The binder covers a patch of a phage protein from unclassified Aenigmarchaeota, made up of a short strand, its flanking loops and neighbouring helices. The binder is a nanobody that reaches this surface mainly through CDR3. All structures and binding effects here are computed, not measured.

Target: MKELIGRLEDEPIKKVKFTRGTVSLEYDGKKLKNRIVIEEHETFVGRWDIDINAVYVDNDLDELDMQAVAVHETIEKYVSQKYDLDPYKEAHYIATVKEREFLKRHRKDWKSHQIKVGKVWRKEAKRTY

Starting nanobody: QVQLQESGGGLVQAGGSLRLSCAASGRTSAIIQIGWFRQAPGKEREFVAAILWSSGSTKYVDSVKGRFTISRDNSKNTVYLEMNSLKPEDTAVYYCGASNSVAYGDPFPVPYNYWGQGTQVTVSS

This is the structural model for those sequences.
Amino acid sequence: MKELIGRLEDEPIKKVKFTRGTVSLEYDGKKLKNRIVIEEHETFVGRWDIDINAVYVDNDLDELDMQAVAVHETIEKYVSQKYDLDPYKEAHYIATVKEREFLKRHRKDWKSHQIKVGKVWRKEAKRTY
Amino acid sequence: QVQLQESGGGLVQAGGSLRLSCAASGRTSAIIQIGWFRQAPGKEREFVAAILWSSGSTKYVDSVKGRFTISRDNSKNTVYLEMNSLKPEDTAVYYCGASNSVAYGDPFPVPYNYWGQGTQVTVSS
């Protein structure tokens, strides 16, 4: 478990592209591709469903933040299913590391992104309840 | 796909207790969380409680906190709702639901894709 998590944490994302409402990237020797669905009334900043070839992103994010969330969800979905990792623990951790790696390549401050993501989530959760 | 079957409903006097069961079958590997909802006549279906499948983390609507407990049997694909100190306003058809969604943010208000047929709980004065 620890060796696997360490390897997946160190494995880089490559060839990240956003084309025709789709995120694609290379990770762990695989080409990963998901349709991006932008939704207005979600109570979270992103989600993915088992057996659906898509990731969902809240519409209240600017483009770079939305792209980072799409990378997070794509990685989380992959490692969770491929390696049977808990999507709220180890898979989420790895996805967060790759989300941060993406933002670093685009010179986006991680803390600034986290604040923006937190504002969207708290706003959407308030509306749902 | 995923099939859900509720059981354990019935008639009980105020102050009494019931335990509801939700048995999951079929493709249970697709379950990320299970929740209990209830619907009284002429009202909208409302959230009662939910449990994350893997971690066992829980959430409750405020009106049932301290009275209801949601739990999962580690050896089974079954979720329970233990209801104590029941009140007439708890009278409803109780449904269990399952979600195949993983959320980045609050995990509990995700969409639910699978539903049981419901079990009646009636609390008399």
């Amino acid at each position: 478990m620890k060796e696997l998590i360490g390897r997946l944490e160190d494995e880089p994302i490559k060839k990240v592209k956003f084309t025709r409402g789709t995120v694609s990237l290379e990770y762990d020797g695989k080409k990963l591709k998901n349709r991006i669905v932008i939704e207005e009334h979600e109570t979270f900043v992103g989600r993915w469903d088992i057996d659906i070839n898509a990731v969902y992103v809240d519409n209240d994010l600017d483009e770079l933040d939305m792209q980072a969330v799409a990378v997070h969800e794509t990685i989380e979905k992959y490692v969770s299913q491929k390696y049977d990792l808990d999507p709220y623990k180890e898979a989420h951790y790895i996805a967060t590391v790759k989300e941060r790696e993406f933002l670093k390549r685009h010179r986006k401050d991680w803390k600034s992104h986290q604040i923006k993501v937190g504002k969207v989530w708290r706003k959407e959760a308030k509306r749902t309840y | 796909q995923v099939q859900l079957q509720e059981s354990g409903g019935g008639l009980v006097q105020a102050g009494g207790s019931l335990r509801l069961s939700c048995a999951a079958s079929g493709r249970t590997s697709a379950i990320i969380q299970i929740g209990w909802f209830r619907q009284a006549p002429g009202k909208e279906r409302e959230f009662v409680a939910a449990i994350l499948w893997s971690s066992g983390s829980t959430k409750y609507v405020d009106s049932v906190k301290g009275r209801f407990t949601i739990s999962r049997d580690n050896s089974k694909n079954t979720v329970y709702l233990e209801m104590n100190s029941l009140k007439p306003e708890d009278t409803a058809v109780y449904y269990c639901g399952a979600s195949n969604s993983v959320a980045y943010g609050d995990p509990f208000p995700v969409p639910y894709n699978y539903w049981g047929q419901g079990t009646q709980v009636t609390v008399s004065s």

Numbering is sequential along each chain, not by an antibody scheme. Mutations are always in the binder, in CDR3 unless noted. Each step modifies the best design so far, called the template.

## Step 1: S101N+F108W

S101 hydrogen-bonds to target D49, while F108 only grazes target Y129. The double mutant is predicted to bind more strongly than the starting design and becomes the template.

N101 packs against D49 and hydrogen-bonds to both it and target R47, and binder N113 gains a bond to D49. W108 finds no stable partner. The amide's added reach is a plausible cause, but neither mutation is tested alone.

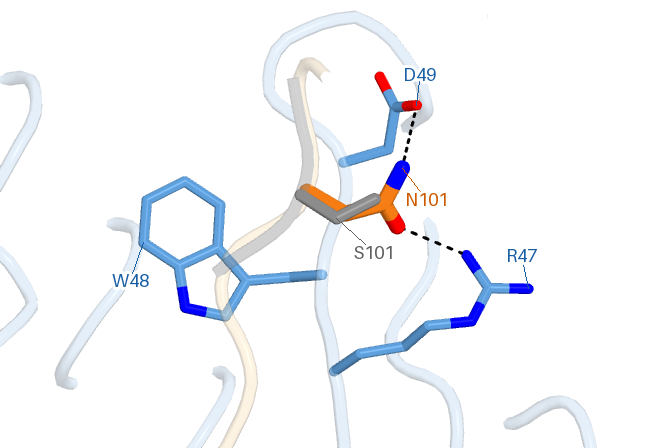
S101N beside target R47, W48 and D49, with the old side chain gray, the new one orange and target residues blue. In every panel, a dashed line is a polar contact in that particular model; only those that persist from model to model count as bonds in the text.

## Step 2: Y104I

Y104 pairs its backbone with target V45 and G46, packs against V69, H72, H92 and W121, and hydrogen-bonds to E99. The sequence containing Y104I is predicted to bind far more loosely.

Isoleucine still meets V69 and H72 but loses H92, E99, W121 and the backbone bond to V45. It is probably too short and nonpolar for this pocket.

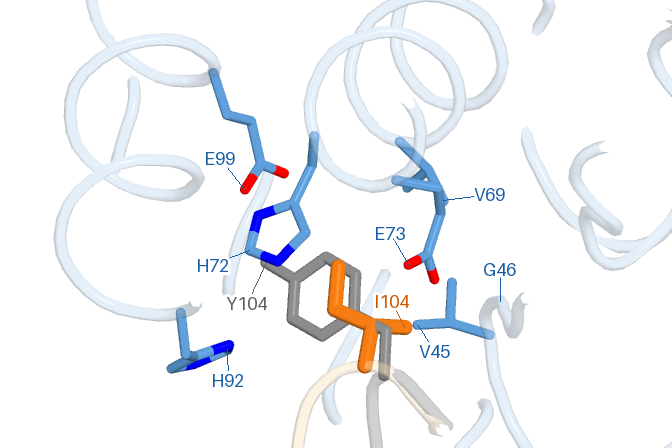
Y104I with target V45, V69, H72, H92 and E99.

## Step 3: N100L+P111L

N100 hydrogen-bonds to target D51 and the I50 backbone, and P111 rests against target R47. This variant is modelled as a compromised binder.

L100 keeps the backbone bond but cannot hydrogen-bond to D51, and L111 hardly reaches R47. Either loss could be responsible.

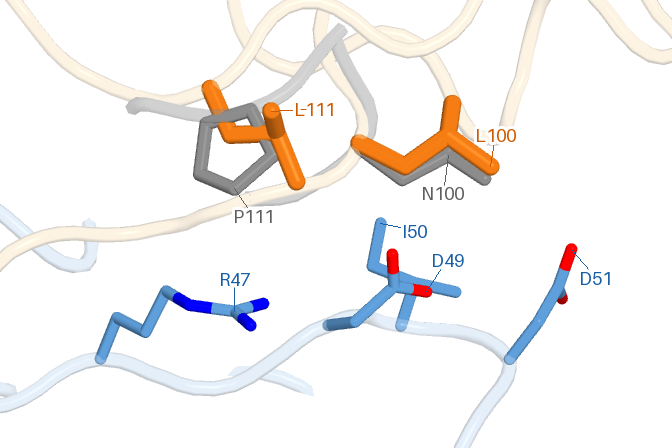
N100L+P111L near target R47, I50 and D51.

## Step 4: Y104R

The tyrosine's hydrogen-bonding partners include target E99, V45 and G46. With arginine here, the binder is expected to bind more weakly than the template.

R104 preserves the backbone pairing and forms a salt bridge with E99, but no longer packs against V69 or H92. The polar contacts may explain why it suffers less than isoleucine.

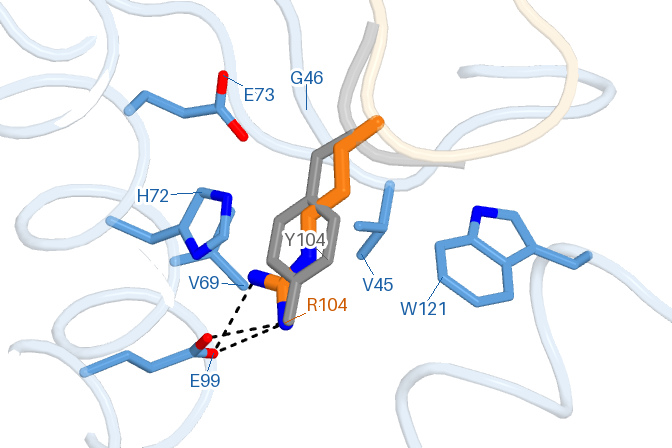
Y104R with target V45, H72, E99 and W121.

## Step 5: Y104H+N113Y

Y104 spans the pocket from target V45 to E99, and N113 hydrogen-bonds to target D49. The sequence with both mutations binds much more loosely in the prediction.

H104 bonds to target E76 and H92, giving up E99 and the strand pairing. Y113 merely brushes R47 and D49. Both sites lose contacts, so the cost cannot be assigned to one.

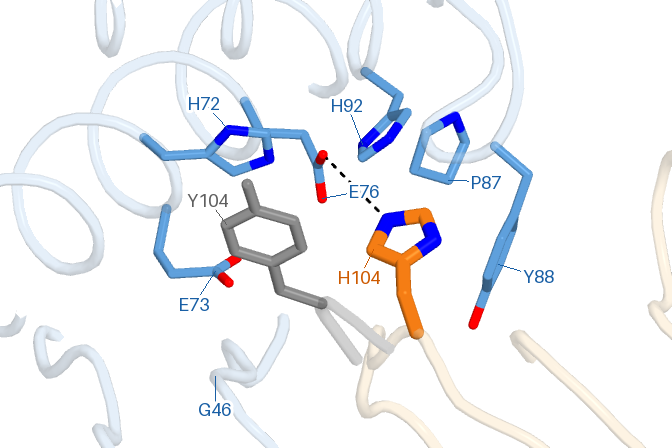
Y104H among target G46, H72, E76 and H92.

## Step 6: N101W+W108V

N101 bridges target R47 and D49, whereas W108 has no lasting contact. The variant is predicted to be severely compromised.

No reliable bound arrangement emerges. A bulky indole may fit poorly between those charged residues, though W108V could also contribute.

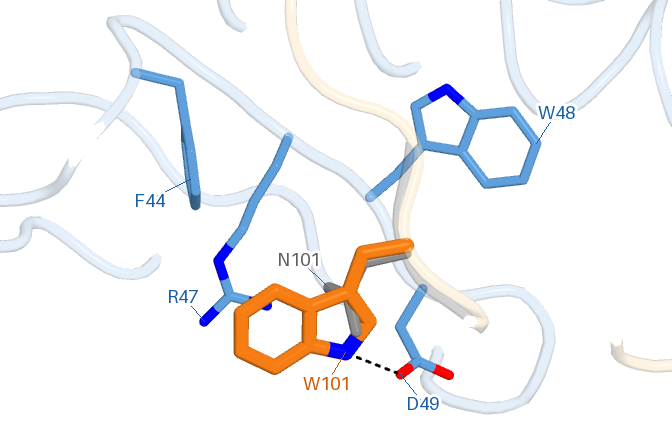
N101W near target R47, W48 and D49.

## Step 7: A103R

A103 sits against target F44, and its backbone hydrogen-bonds to target Y88. This binder's computed binding is far weaker than the template's.

Its placement on the target is uncertain. A long, charged side chain may simply lack room here.

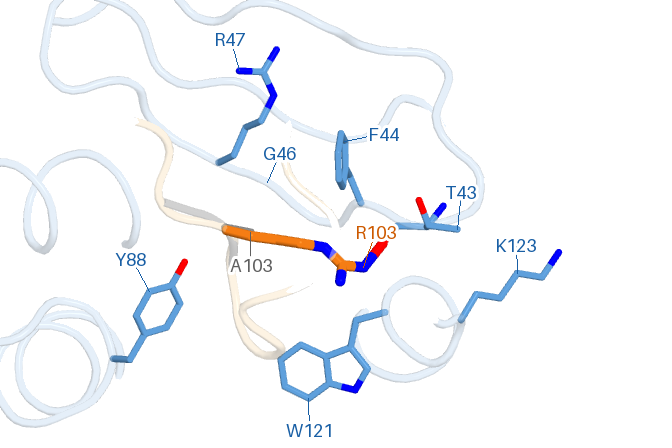
A103R with target F44, R47 and Y88.

## Step 8: P111Q

The proline ring lies against target R47. The sequence containing P111Q is expected to bind much more loosely.

The complex is too uncertain to read contacts from. Proline restricts the backbone, so replacing it may loosen CDR3.

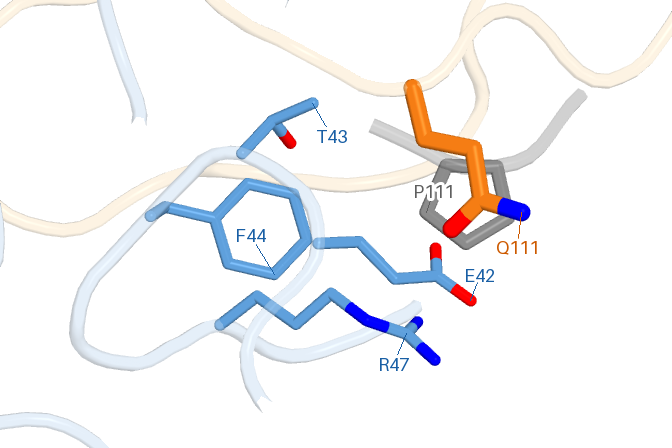
P111Q near target F44 and R47.

## Step 9: N100G+V110P

N100 engages target I50 and D51, while V110 skims target F44. This variant is a poorer binder in the model.

G100 retains only the I50 backbone bond. The backbone of P110 bonds to target Y129, but binder P109 comes off F44. As in step 3, losing the D51 bond may matter, though again a second mutation clouds the cause.

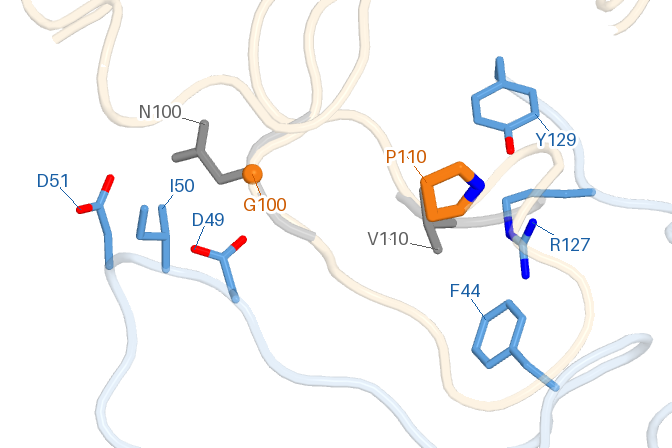
N100G+V110P with target F44, I50, D51 and Y129.

## Step 10: V102L

V102 pairs its backbone with target W48 and packs against W48, P87 and Y88. The leucine version is predicted to bind far more weakly than the template.

It has no well-defined binding position. The longer side chain probably crowds these rings.

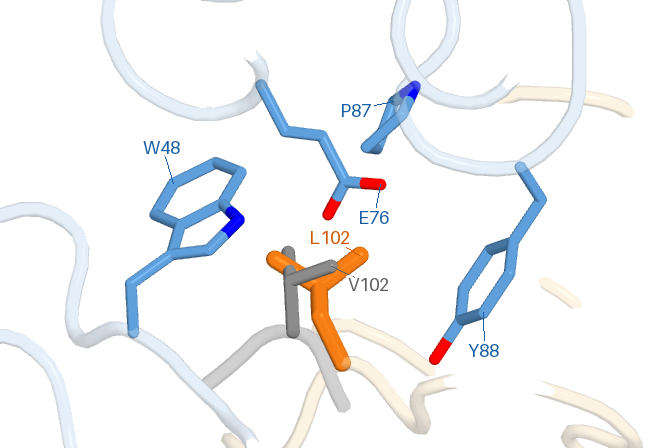
V102L among target W48, P87 and Y88.

## Step 11: P111E

P111 packs against the positively charged target R47. The sequence containing P111E is modelled as binding far more loosely.

Glutamate could in principle pair with arginine, but no dependable complex appears. Together with glutamine, this suggests that proline's shape matters more than charge.

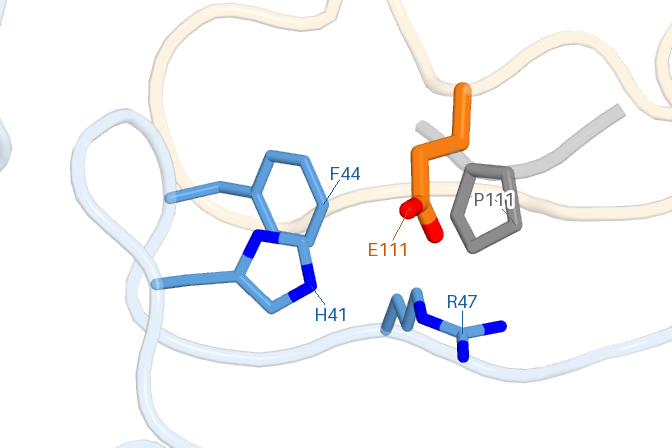
P111E near target H41, F44 and R47.

## Step 12: Y104M+G105E

Y104 fills its pocket, and G105 lightly touches target T43, F44 and W121. The variant is expected to be a badly compromised binder.

M104 resembles isoleucine, keeping V69 and H72 but losing H92 and E99. E105 gains little, and binder D106 loses its packing and backbone bond with T43. Both the pocket and the following turn appear disturbed.

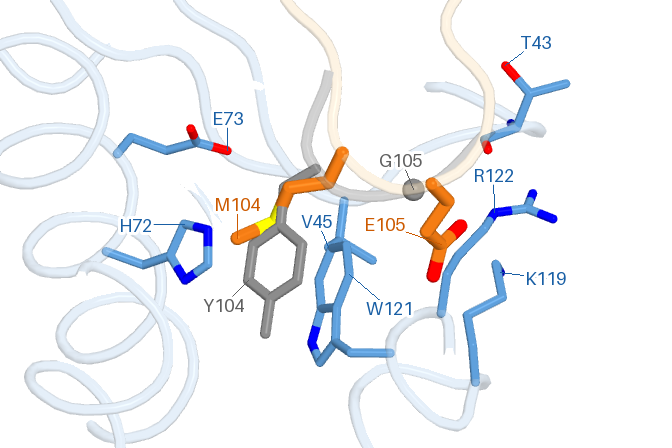
Y104M+G105E with target T43, V45, H72 and W121.

## Step 13: V102A

V102 nestles against target W48, P87 and Y88. This binder is predicted to bind more strongly than the template and replaces it, carrying S101N+F108W forward.

Alanine keeps the same packing partners and backbone bond. Binder I32 now reaches W48, and Y104 reaches target V117, suggesting that a smaller side chain lets the nanobody settle closer.

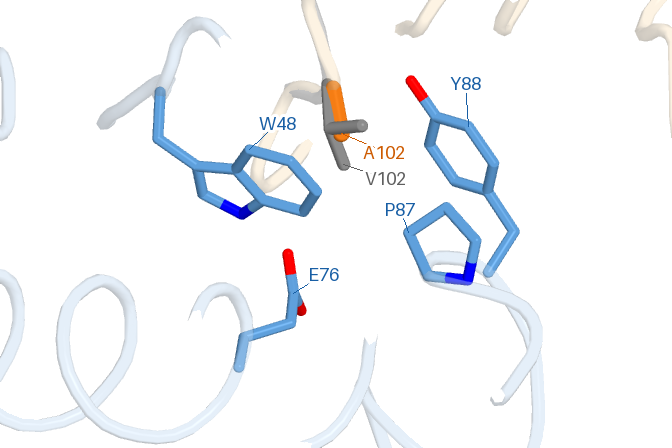
V102A with target W48, P87 and Y88.

## Step 14: A102V+Y104W

A102 contacts target W48, P87 and Y88, and Y104 hydrogen-bonds to target E99. The sequence containing this pair has much looser computed binding.

W104 keeps the strand pairing and most of the packing but loses the E99 hydrogen bond, and binder I32 leaves W48. Restoring valine undoes step 13, yet the drop is larger than that gain, so tryptophan probably adds a penalty.

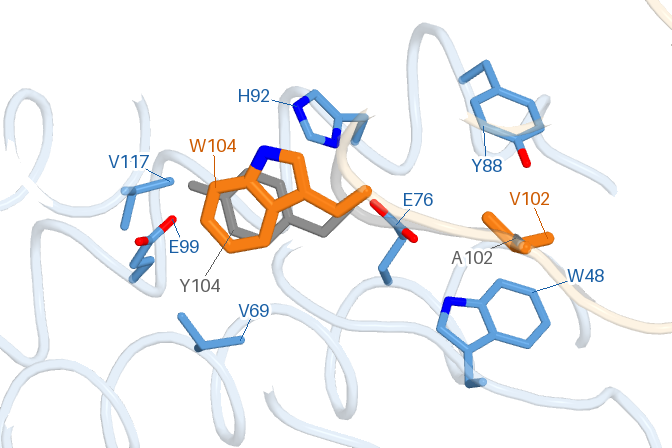
A102V+Y104W with target W48, Y88, H92 and E99.

## Step 15: S55P+A102S

S55, in CDR2, barely meets target D86 and K89, while A102 lies against target W48, P87 and Y88. The variant is predicted to be a far poorer binder.

P55 packs against K89. S102 gains a hydrogen bond to target E76 but loses Y88. The contacts do not explain so large a drop. A hydroxyl among these rings or a strained CDR2 could each be costly.

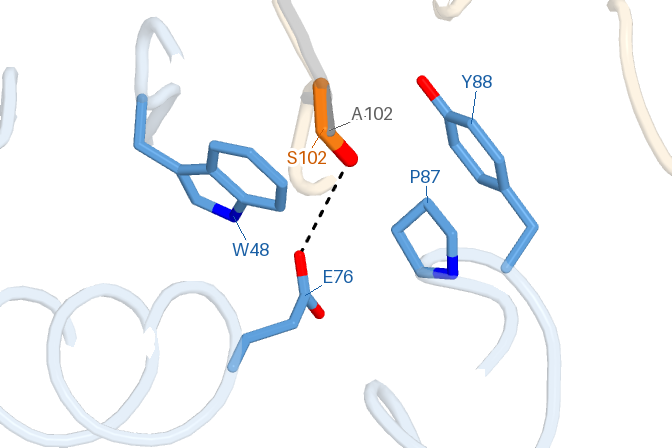
A102S with target W48, E76, P87 and Y88.

## Step 16: D106S

D106 packs against target T43 and holds it through a backbone pairing and a further hydrogen bond. This binder is expected to bind more weakly than the template.

Serine keeps the pairing and packing but drops the extra bond. Binder P109 leaves target F44, while framework F37 gains target Y129. Aspartate probably helps position this part of the loop.

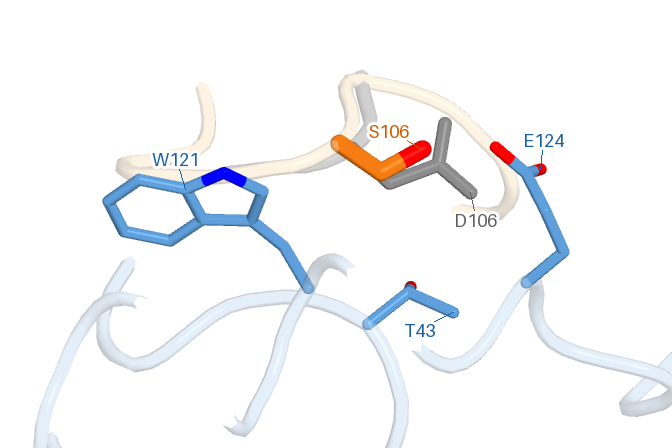
D106S near target T43, W121 and E124.

## The resulting design

The best design comes from step 13 and carries S101N+V102A+F108W. It is predicted to bind far better than the start, with a confidently modelled interface.

Final nanobody: QVQLQESGGGLVQAGGSLRLSCAASGRTSAIIQIGWFRQAPGKEREFVAAILWSSGSTKYVDSVKGRFTISRDNSKNTVYLEMNSLKPEDTAVYYCGASNNAAYGDPWPVPYNYWGQGTQVTVSS

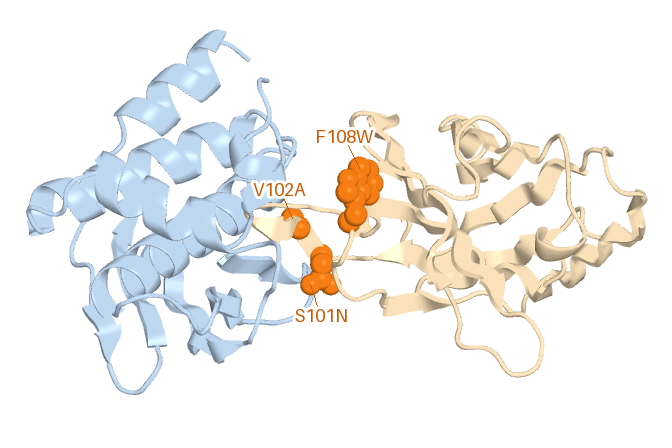
The final complex, with the target pale blue, the binder pale orange and side chains that differ from the start as orange spheres.

## What this target favors

The predictions favor a CDR3 whose backbone pairs with the target from T43 to I50, anchored by tyrosine at binder position 104. Tyrosine combines packing against target V69, H72 and H92 with a hydrogen bond to E99. Arginine, which also engages E99, is the least costly replacement tried.

Binder positions 102 and 103 favor small nonpolar side chains, with alanine the best tested at both. D106 suits target T43, and P111 suits target R47. Asparagines at 100, 101 and 113 appear to suit the target's charged R47, D49 and D51, although those positions change only alongside others. W108 has no demonstrated role. The supporting contacts from binder R27, I32, L52 and S54 remain untested.

The predictions argue against extra bulk at 102 or 103, replacing Y104 or P111, and shortening D106 to serine.